The target is isopentenyldiphosphate isomerase from Streptomyces, an enzyme that interconverts the building blocks of isoprenoids. The site is an exposed strand edge and the loops around it, and the binder is a 66-residue minibinder.

Target sequence: MNAPAPDRRPSGAFPPDGRGPETRAAGRYAAEGCAAERHGSERHASEGYVSERVDYVDPRDRVVAQGGRAAGPPTGLLRRYAATVCTDHAGRVLLYRRTASAPAYPDHYDVLIGGAVRSGEEYRAAALRELREELGWEQAPGLTEAYRIRVDDPHGACFLTVHRWVVDRAPRPDPSEIAWCGFVAPLAVLTGGYTPLVPAGAEAVRRLFPG

Starting binder sequence: MEEIIELDEDEFIRLARELGMSDEEIAATLRAFKANGGGRFYLFVADGNYYFIPAEFAEEYLRRLR

Backbone model:
Amino acid sequence: MNAPAPDRRPSGAFPPDGRGPETRAAGRYAAEGCAAERHGSERHASEGYVSERVDYVDPRDRVVAQGGRAAGPPTGLLRRYAATVCTDHAGRVLLYRRTASAPAYPDHYDVLIGGAVRSGEEYRAAALRELREELGWEQAPGLTEAYRIRVDDPHGACFLTVHRWVVDRAPRPDPSEIAWCGFVAPLAVLTGGYTPLVPAGAEAVRRLFPG
Amino acid sequence: MEEIIELDEDEFIRLARELGMSDEEIAATLRAFKANGGGRFYLFVADGNYYFIPAEFAEEYLRRLR
């Protein structure tokens, strides 16, 4: 029943909004591409249900191919991912725990709300869509791009564009993606025993809250 | 197993619909590829997957990988 380490949860954490399983399937994308890469040989067994198309980019982030998401990038091309770090007006960062059923990084802590950029979608539009799907925020006034980096892994490379947004209302976490979320001091993300922490999320905290 | 088929815009649209792409996805692909000097497209099939690539990039991409 319990994990080897207790579920560490900050004061005032937000439980999921209790939406049903049907809405769960529609809102999940933060690291699905990486999970599909890890199960590349299995994508053929499930291809009857896979229809999502994505753009693939060259090292200069130009769209140069369109293909199935499960197929992965052609050699030398990259995926696009968009994410947001959310903060409150006190400068605390939204930390969440991924569900046990997440396709990538199950039960990990993270601060990046995001997922794969769809075919023809801009990074900012993808970031906003992921905020809506995962946390119920239909709009994010003042959402801004903070940085874009190349992330490499054995399943292919991507560009990750991280945005910032200062929240103006409480989150409504999607239970299919988020076990709970809460605002913590940026240093506490790195030092407060929130393990395991998604590496890209740790990097985002280091980049956005230096010192 | 690799197959490369050149398409004009109308052939791309027709084939993309047959392969199950939505009209929205087709329009998005056309916008992206026209920004890169489109007008001709390639269908690239490998390992049971298919990709659409603008002709300009397909030729450059293949040259750089050989």

In the starting design, the binder's third strand lies along the target's strand, with a backbone hydrogen bond joining binder F52 to target Q66. The binder's second and third helices rest against the neighbouring surface. All structures and binding outcomes here come from computation, and none has been measured.

## F33Y/L65V

Can F33Y/L65V be regarded as beneficial for engaging the target? No, it is predicted to be detrimental, and the starting design stays.

Binder F33, in the second helix, rests against target A65, while binder L65, near the chain's end, grazes target T75. The candidate cannot be placed reliably on the target. Tyrosine's added hydroxyl may fit poorly against a small nonpolar residue, but the edits' effects cannot be separated here.

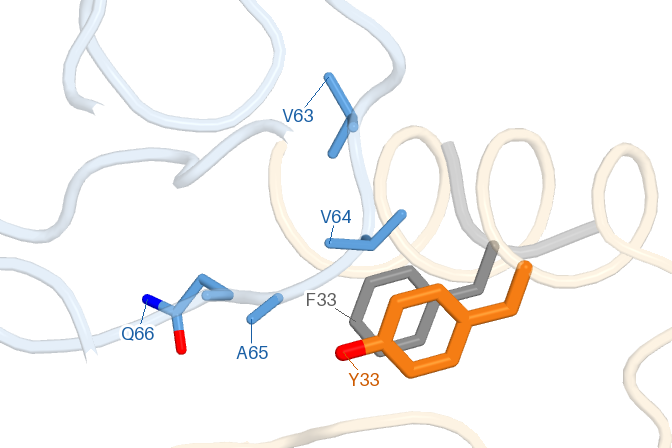
F33Y is shown with the old side chain in gray, the new one in orange, and target V63, V64, A65 and Q66 in blue. Only one of the repeated predictions is pictured each time, with dashes for its possible hydrogen bonds; the text goes by what most predictions agree on, which may be fewer bonds.

## Y51A/F57V

Suppose we introduce Y51A/F57V: what happens to binding? Predicted binding decreases, so neither edit is kept.

Binder Y51, in the third strand, lies against target Y56, G67 and P74 and hydrogen-bonds to the backbone of target G72. Binder F57, in the third helix, covers target V64. With both rings removed, no dependable bound arrangement emerges. Alanine cannot replace tyrosine's surface or hydroxyl, though either edit could contribute to the loss.

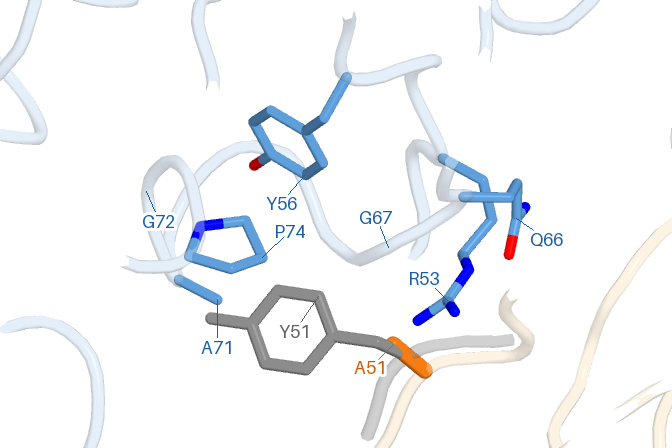
Y51A is laid onto the earlier design's pose, among target residues including Y56, G67, G72 and P74.

## E25Q/Y50E

Is the E25Q/Y50E candidate going to bind the target worse? No, it is predicted to bind far better, and it becomes the best design so far.

In the second helix, binder E25 lies against target R53, whereas Q25 meets target S119 and hydrogen-bonds to its backbone. Glutamine's amide can donate a hydrogen bond, which glutamate cannot. In the third strand, binder E50 loses tyrosine's packing against target R53 but keeps the backbone hydrogen bond, and its negative charge may suit that arginine. Binder F33 also gains contact with target V64, and binder Y51 bonds to the backbone of target A71. The credit belongs to the pair of edits.

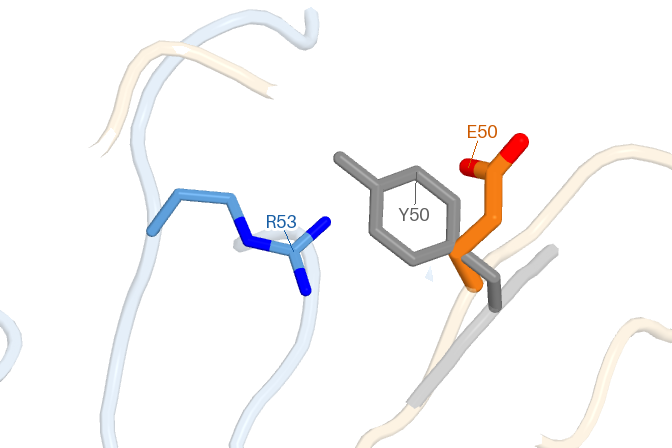
Y50E is shown beside target R53.

## R64Q

True or false: compared with the best design so far, R64Q changes binding very little? True, according to the prediction, and the edit is not kept.

Binder R64, in the third helix, only brushes target T75 and G76, and Q64 makes no lasting contact. Binder F57 picks up target L77, without evident benefit. The arginine's charge seems to matter little at this rim.

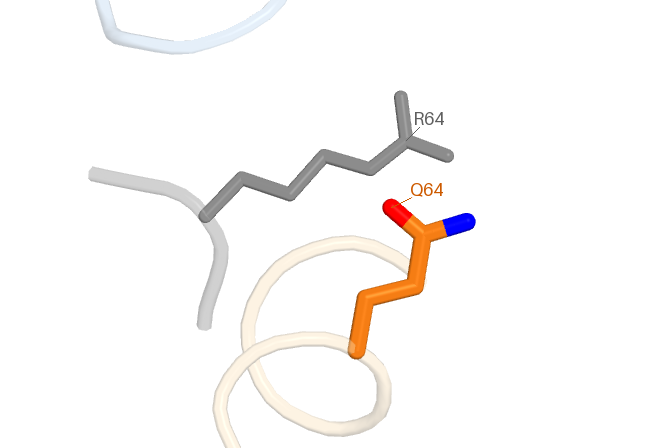
R64Q is shown with the old binder laid onto the new pose and no target residue near enough to draw.

## A32E

Does A32E help the binder engage the target? No, it harms modelled binding and is set aside.

Binder A32, in the second helix, sits against target V63, and so does E32. Since the contact survives, the likely cost is chemical: a longer, charged side chain replaces a methyl group beside a hydrophobic valine.

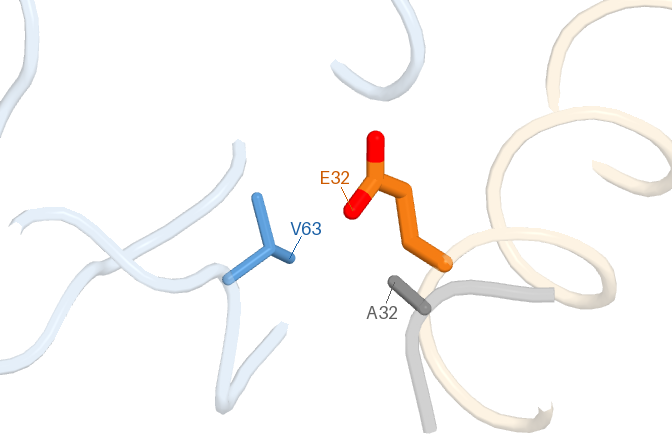
A32E is shown beside target V63.

## F33M

What happens to binding if we introduce F33M? Predicted binding falls sharply, so phenylalanine stays.

Binder F33 and its replacement both touch target V64 and A65, so the contact partners alone do not explain the drop. A flat, rigid ring may fill this space better than flexible methionine, even though both are hydrophobic.

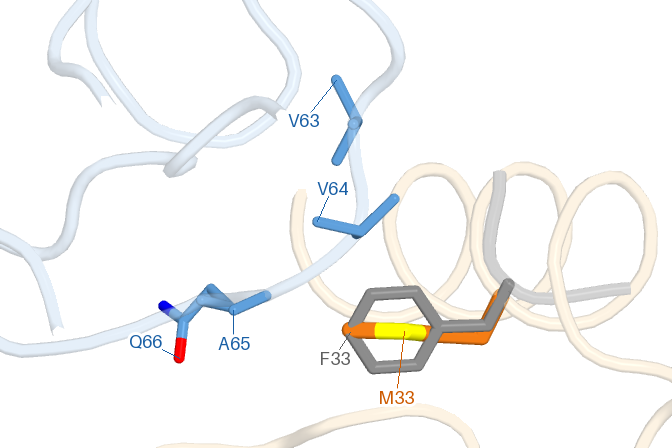
F33M is shown with target V63, V64, A65 and Q66.

## Y51M/F57Y

Will the Y51M/F57Y candidate bind worse? Yes, it is expected to, and both edits are dropped.

Binder Y51 nestles against target Y56, A71 and P74 and hydrogen-bonds to the target backbone at A71 and G72. M51 touches target A65 and P74 and makes no such bonds. Binder F57 contacts target R62 and V64 in this comparison, while Y57 retains only V64. Losing the hydrogen bonds at binder position 51 is a plausible cause, but that edit is not isolated.

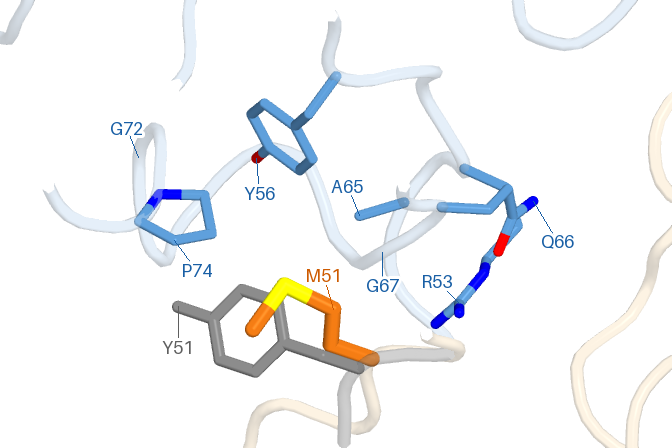
Y51M is shown among target residues including Y56, A65, G72 and P74.

## F52Y/L65R

Is it true that F52Y/L65R changes binding very little? No, computed binding deteriorates greatly, and the best design so far stands.

Binder F52 both pairs with the backbone of target Q66 and leans against that residue, while binder L65 only skims target T75. The candidate has no trustworthy placement. An extra hydroxyl might disturb the strand pairing, or the new positive charge might be unwelcome.

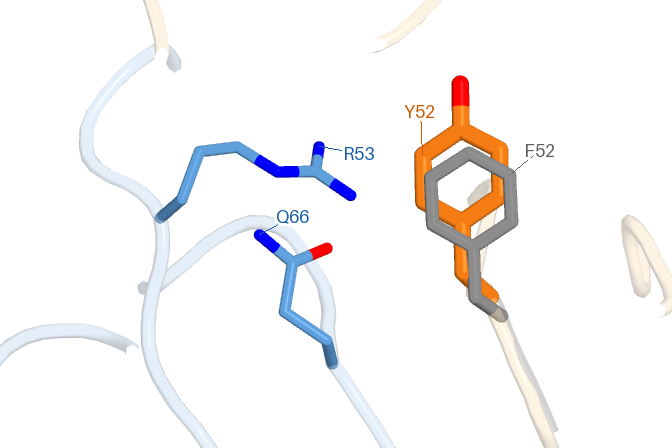
F52Y is shown with target R53 and Q66.

## R64K

Can R64K be counted as beneficial? No, it is predicted to be inconsequential, and arginine stays.

Binder R64 lightly touches target T75 and G76, and K64 just reaches T75. The hydrogen bond from binder N36 to the backbone of target V63 disappears without a clear penalty. Arginine, glutamine and lysine all fare similarly, which suggests a tolerant position.

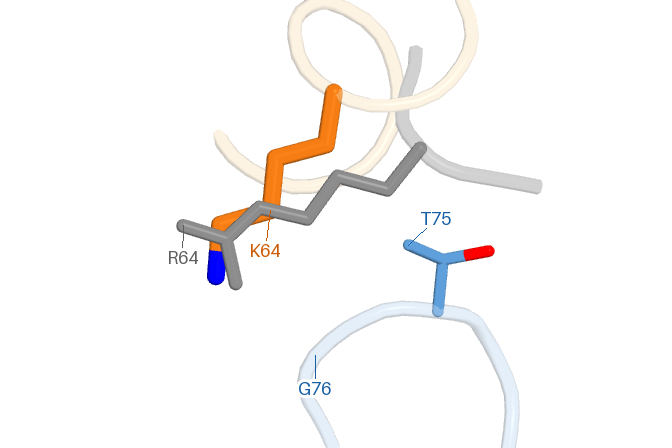
R64K is shown with target T75 and G76.

## L65V

Suppose we introduce L65V alone: how does binding respond? Modelled binding stays put, and the edit is not carried forward.

Binder L65's faint contact with target T75 fades with the shorter valine, while binder F57 gains contact with target L77. This points to F33Y as the likelier problem in F33Y/L65V, although that pair sits in a slightly different background.

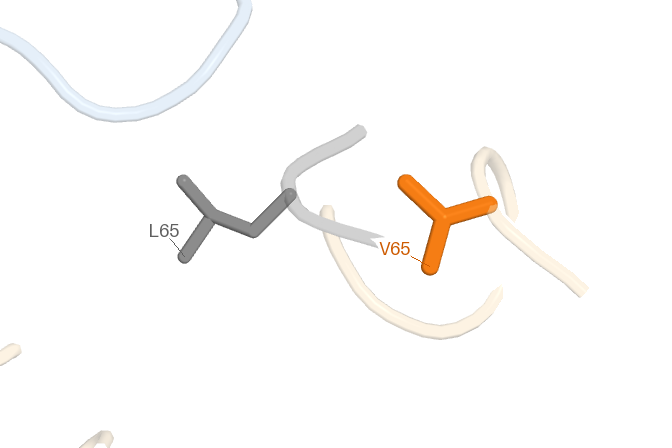
L65V is shown with the old binder laid onto the new pose and no target residue close enough to draw.

## L30I/E60A

Is L30I/E60A going to weaken binding? No, the candidate is predicted to bind better and becomes the best design so far.

Neither binder position 30, in the second helix, nor 60, in the third, holds a contact with the target before or after. Elsewhere, binder I53 settles against target A65. The edits may adjust how the helices sit, but direct contacts do not explain the gain, and neither edit can claim it alone.

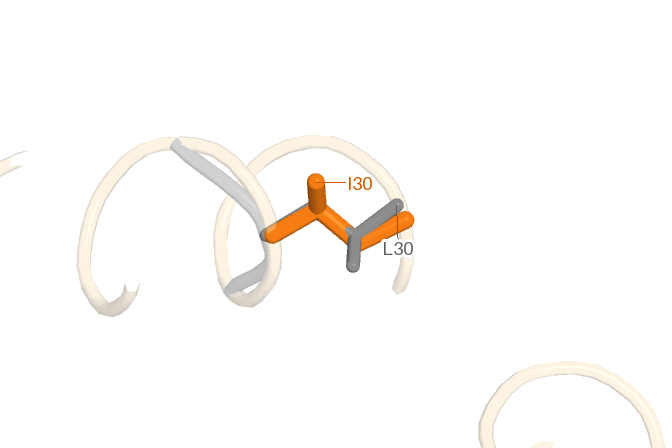
L30I is shown with no target residue near enough to draw.

## F57T

True or false: F57T makes little difference to binding? False; predicted binding improves, and the edit is kept.

Binder F57 lies against target V64 and L77, whereas T57 hydrogen-bonds to the backbone of V64. Binder E50 loses its backbone bond to target R53, yet the candidate comes out ahead. A short side chain with a hydroxyl seems to suit this exposed target backbone. Valine lacks that group and tyrosine holds it much farther out, though both appear only alongside edits to binder Y51.

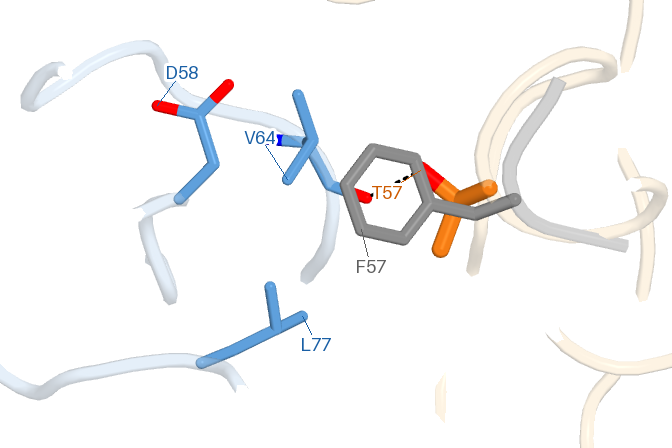
F57T is shown with target D58, V64 and L77.

## D8T

Does D8T benefit engagement of the target? No, its computed effect is negligible, and aspartate stays.

Binder position 8 lies in a loop and makes no persistent target contact with either side chain, which probably explains why removing the charge matters so little.

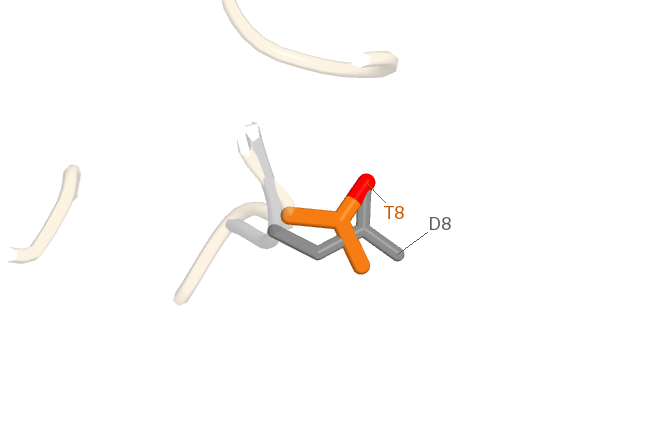
D8T is shown with no target residue close enough to draw.

## A46E

What happens to binding when we introduce A46E? Predicted binding increases, and the edit joins the best design so far.

Binder A46, in the second strand, has no regular contact with the target. E46 hydrogen-bonds to target T75, both to its backbone and to its side chain. Glutamate apparently has the length to cross the gap, and its carboxylate can accept bonds from a backbone amide and a threonine hydroxyl.

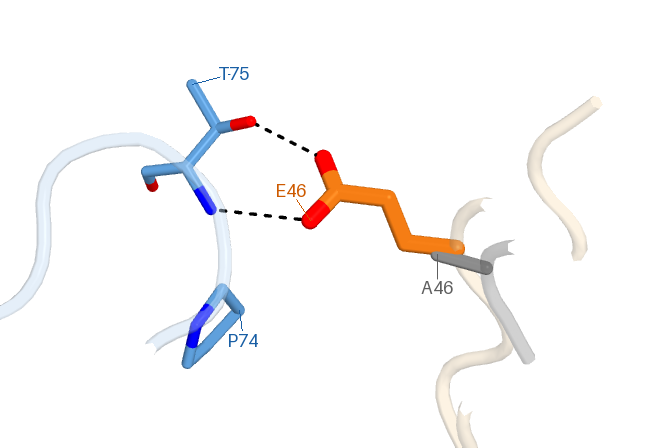
A46E is shown with target P74 and T75.

## Q25L

Will the Q25L candidate bind the target worse? Yes, far worse in the prediction, so glutamine stays.

Binder Q25 touches target S119 and hydrogen-bonds to its backbone. L25 touches target R53 and S119, but its side chain cannot form that bond. Binder L19 also loses contact with target R53, and binder Y61 with target T75. These wider losses suggest that the amide helps hold the whole binder in position.

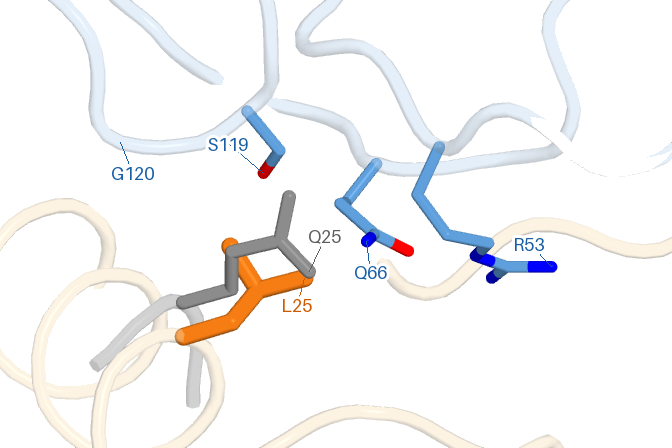
Q25L is shown with target R53, Q66, S119 and G120.

## What the predictions favor

The best design overall carries E25Q/L30I/A46E/Y50E/F57T/E60A. It is predicted to bind far better than the starting design, and its interface is modelled with confidence.

Final binder sequence: MEEIIELDEDEFIRLARELGMSDEQIAATIRAFKANGGGRFYLFVEDGNEYFIPAETAEAYLRRLR

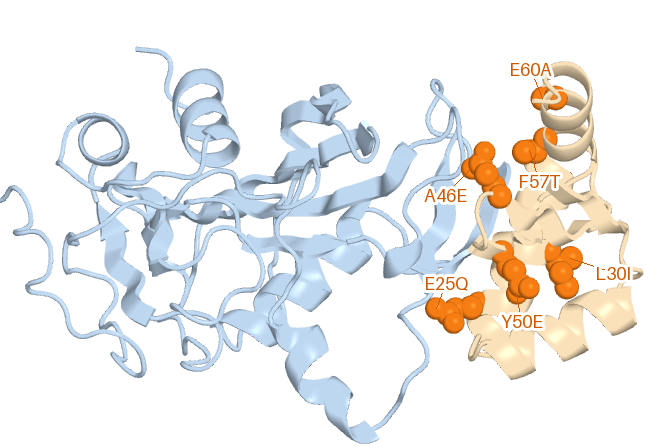
The final complex is shown with the target in pale blue, the binder in pale orange, and side chains that differ from the start as orange spheres.

At the centre, the predictions favor strand pairing supported by aromatic side chains. Binder F52 pairs with target Q66, binder F33 covers target V64 and A65, and binder Y51 fits against target Y56, A71 and P74 while bonding to the backbone of G72. The evidence is clearest for binder F33, since the other two change only in paired edits. Beside target V63, small nonpolar alanine is favored over glutamate at binder position 32.

Around that centre, they favor polar side chains of the right length to reach the target's backbone: binder Q25 for target S119, binder E46 for target T75, and binder T57 for target V64. Binder E50, I30 and A60 belong to favorable pairs, with their individual value unknown, while binder positions 8, 64 and 65 tolerate the single edits tried.

The binder changes they disfavor are a nonpolar replacement for Q25, a negative charge at position 32, a flexible substitute for the F33 ring and, less certainly, a hydroxyl added to F33 or F52 or the loss of Y51.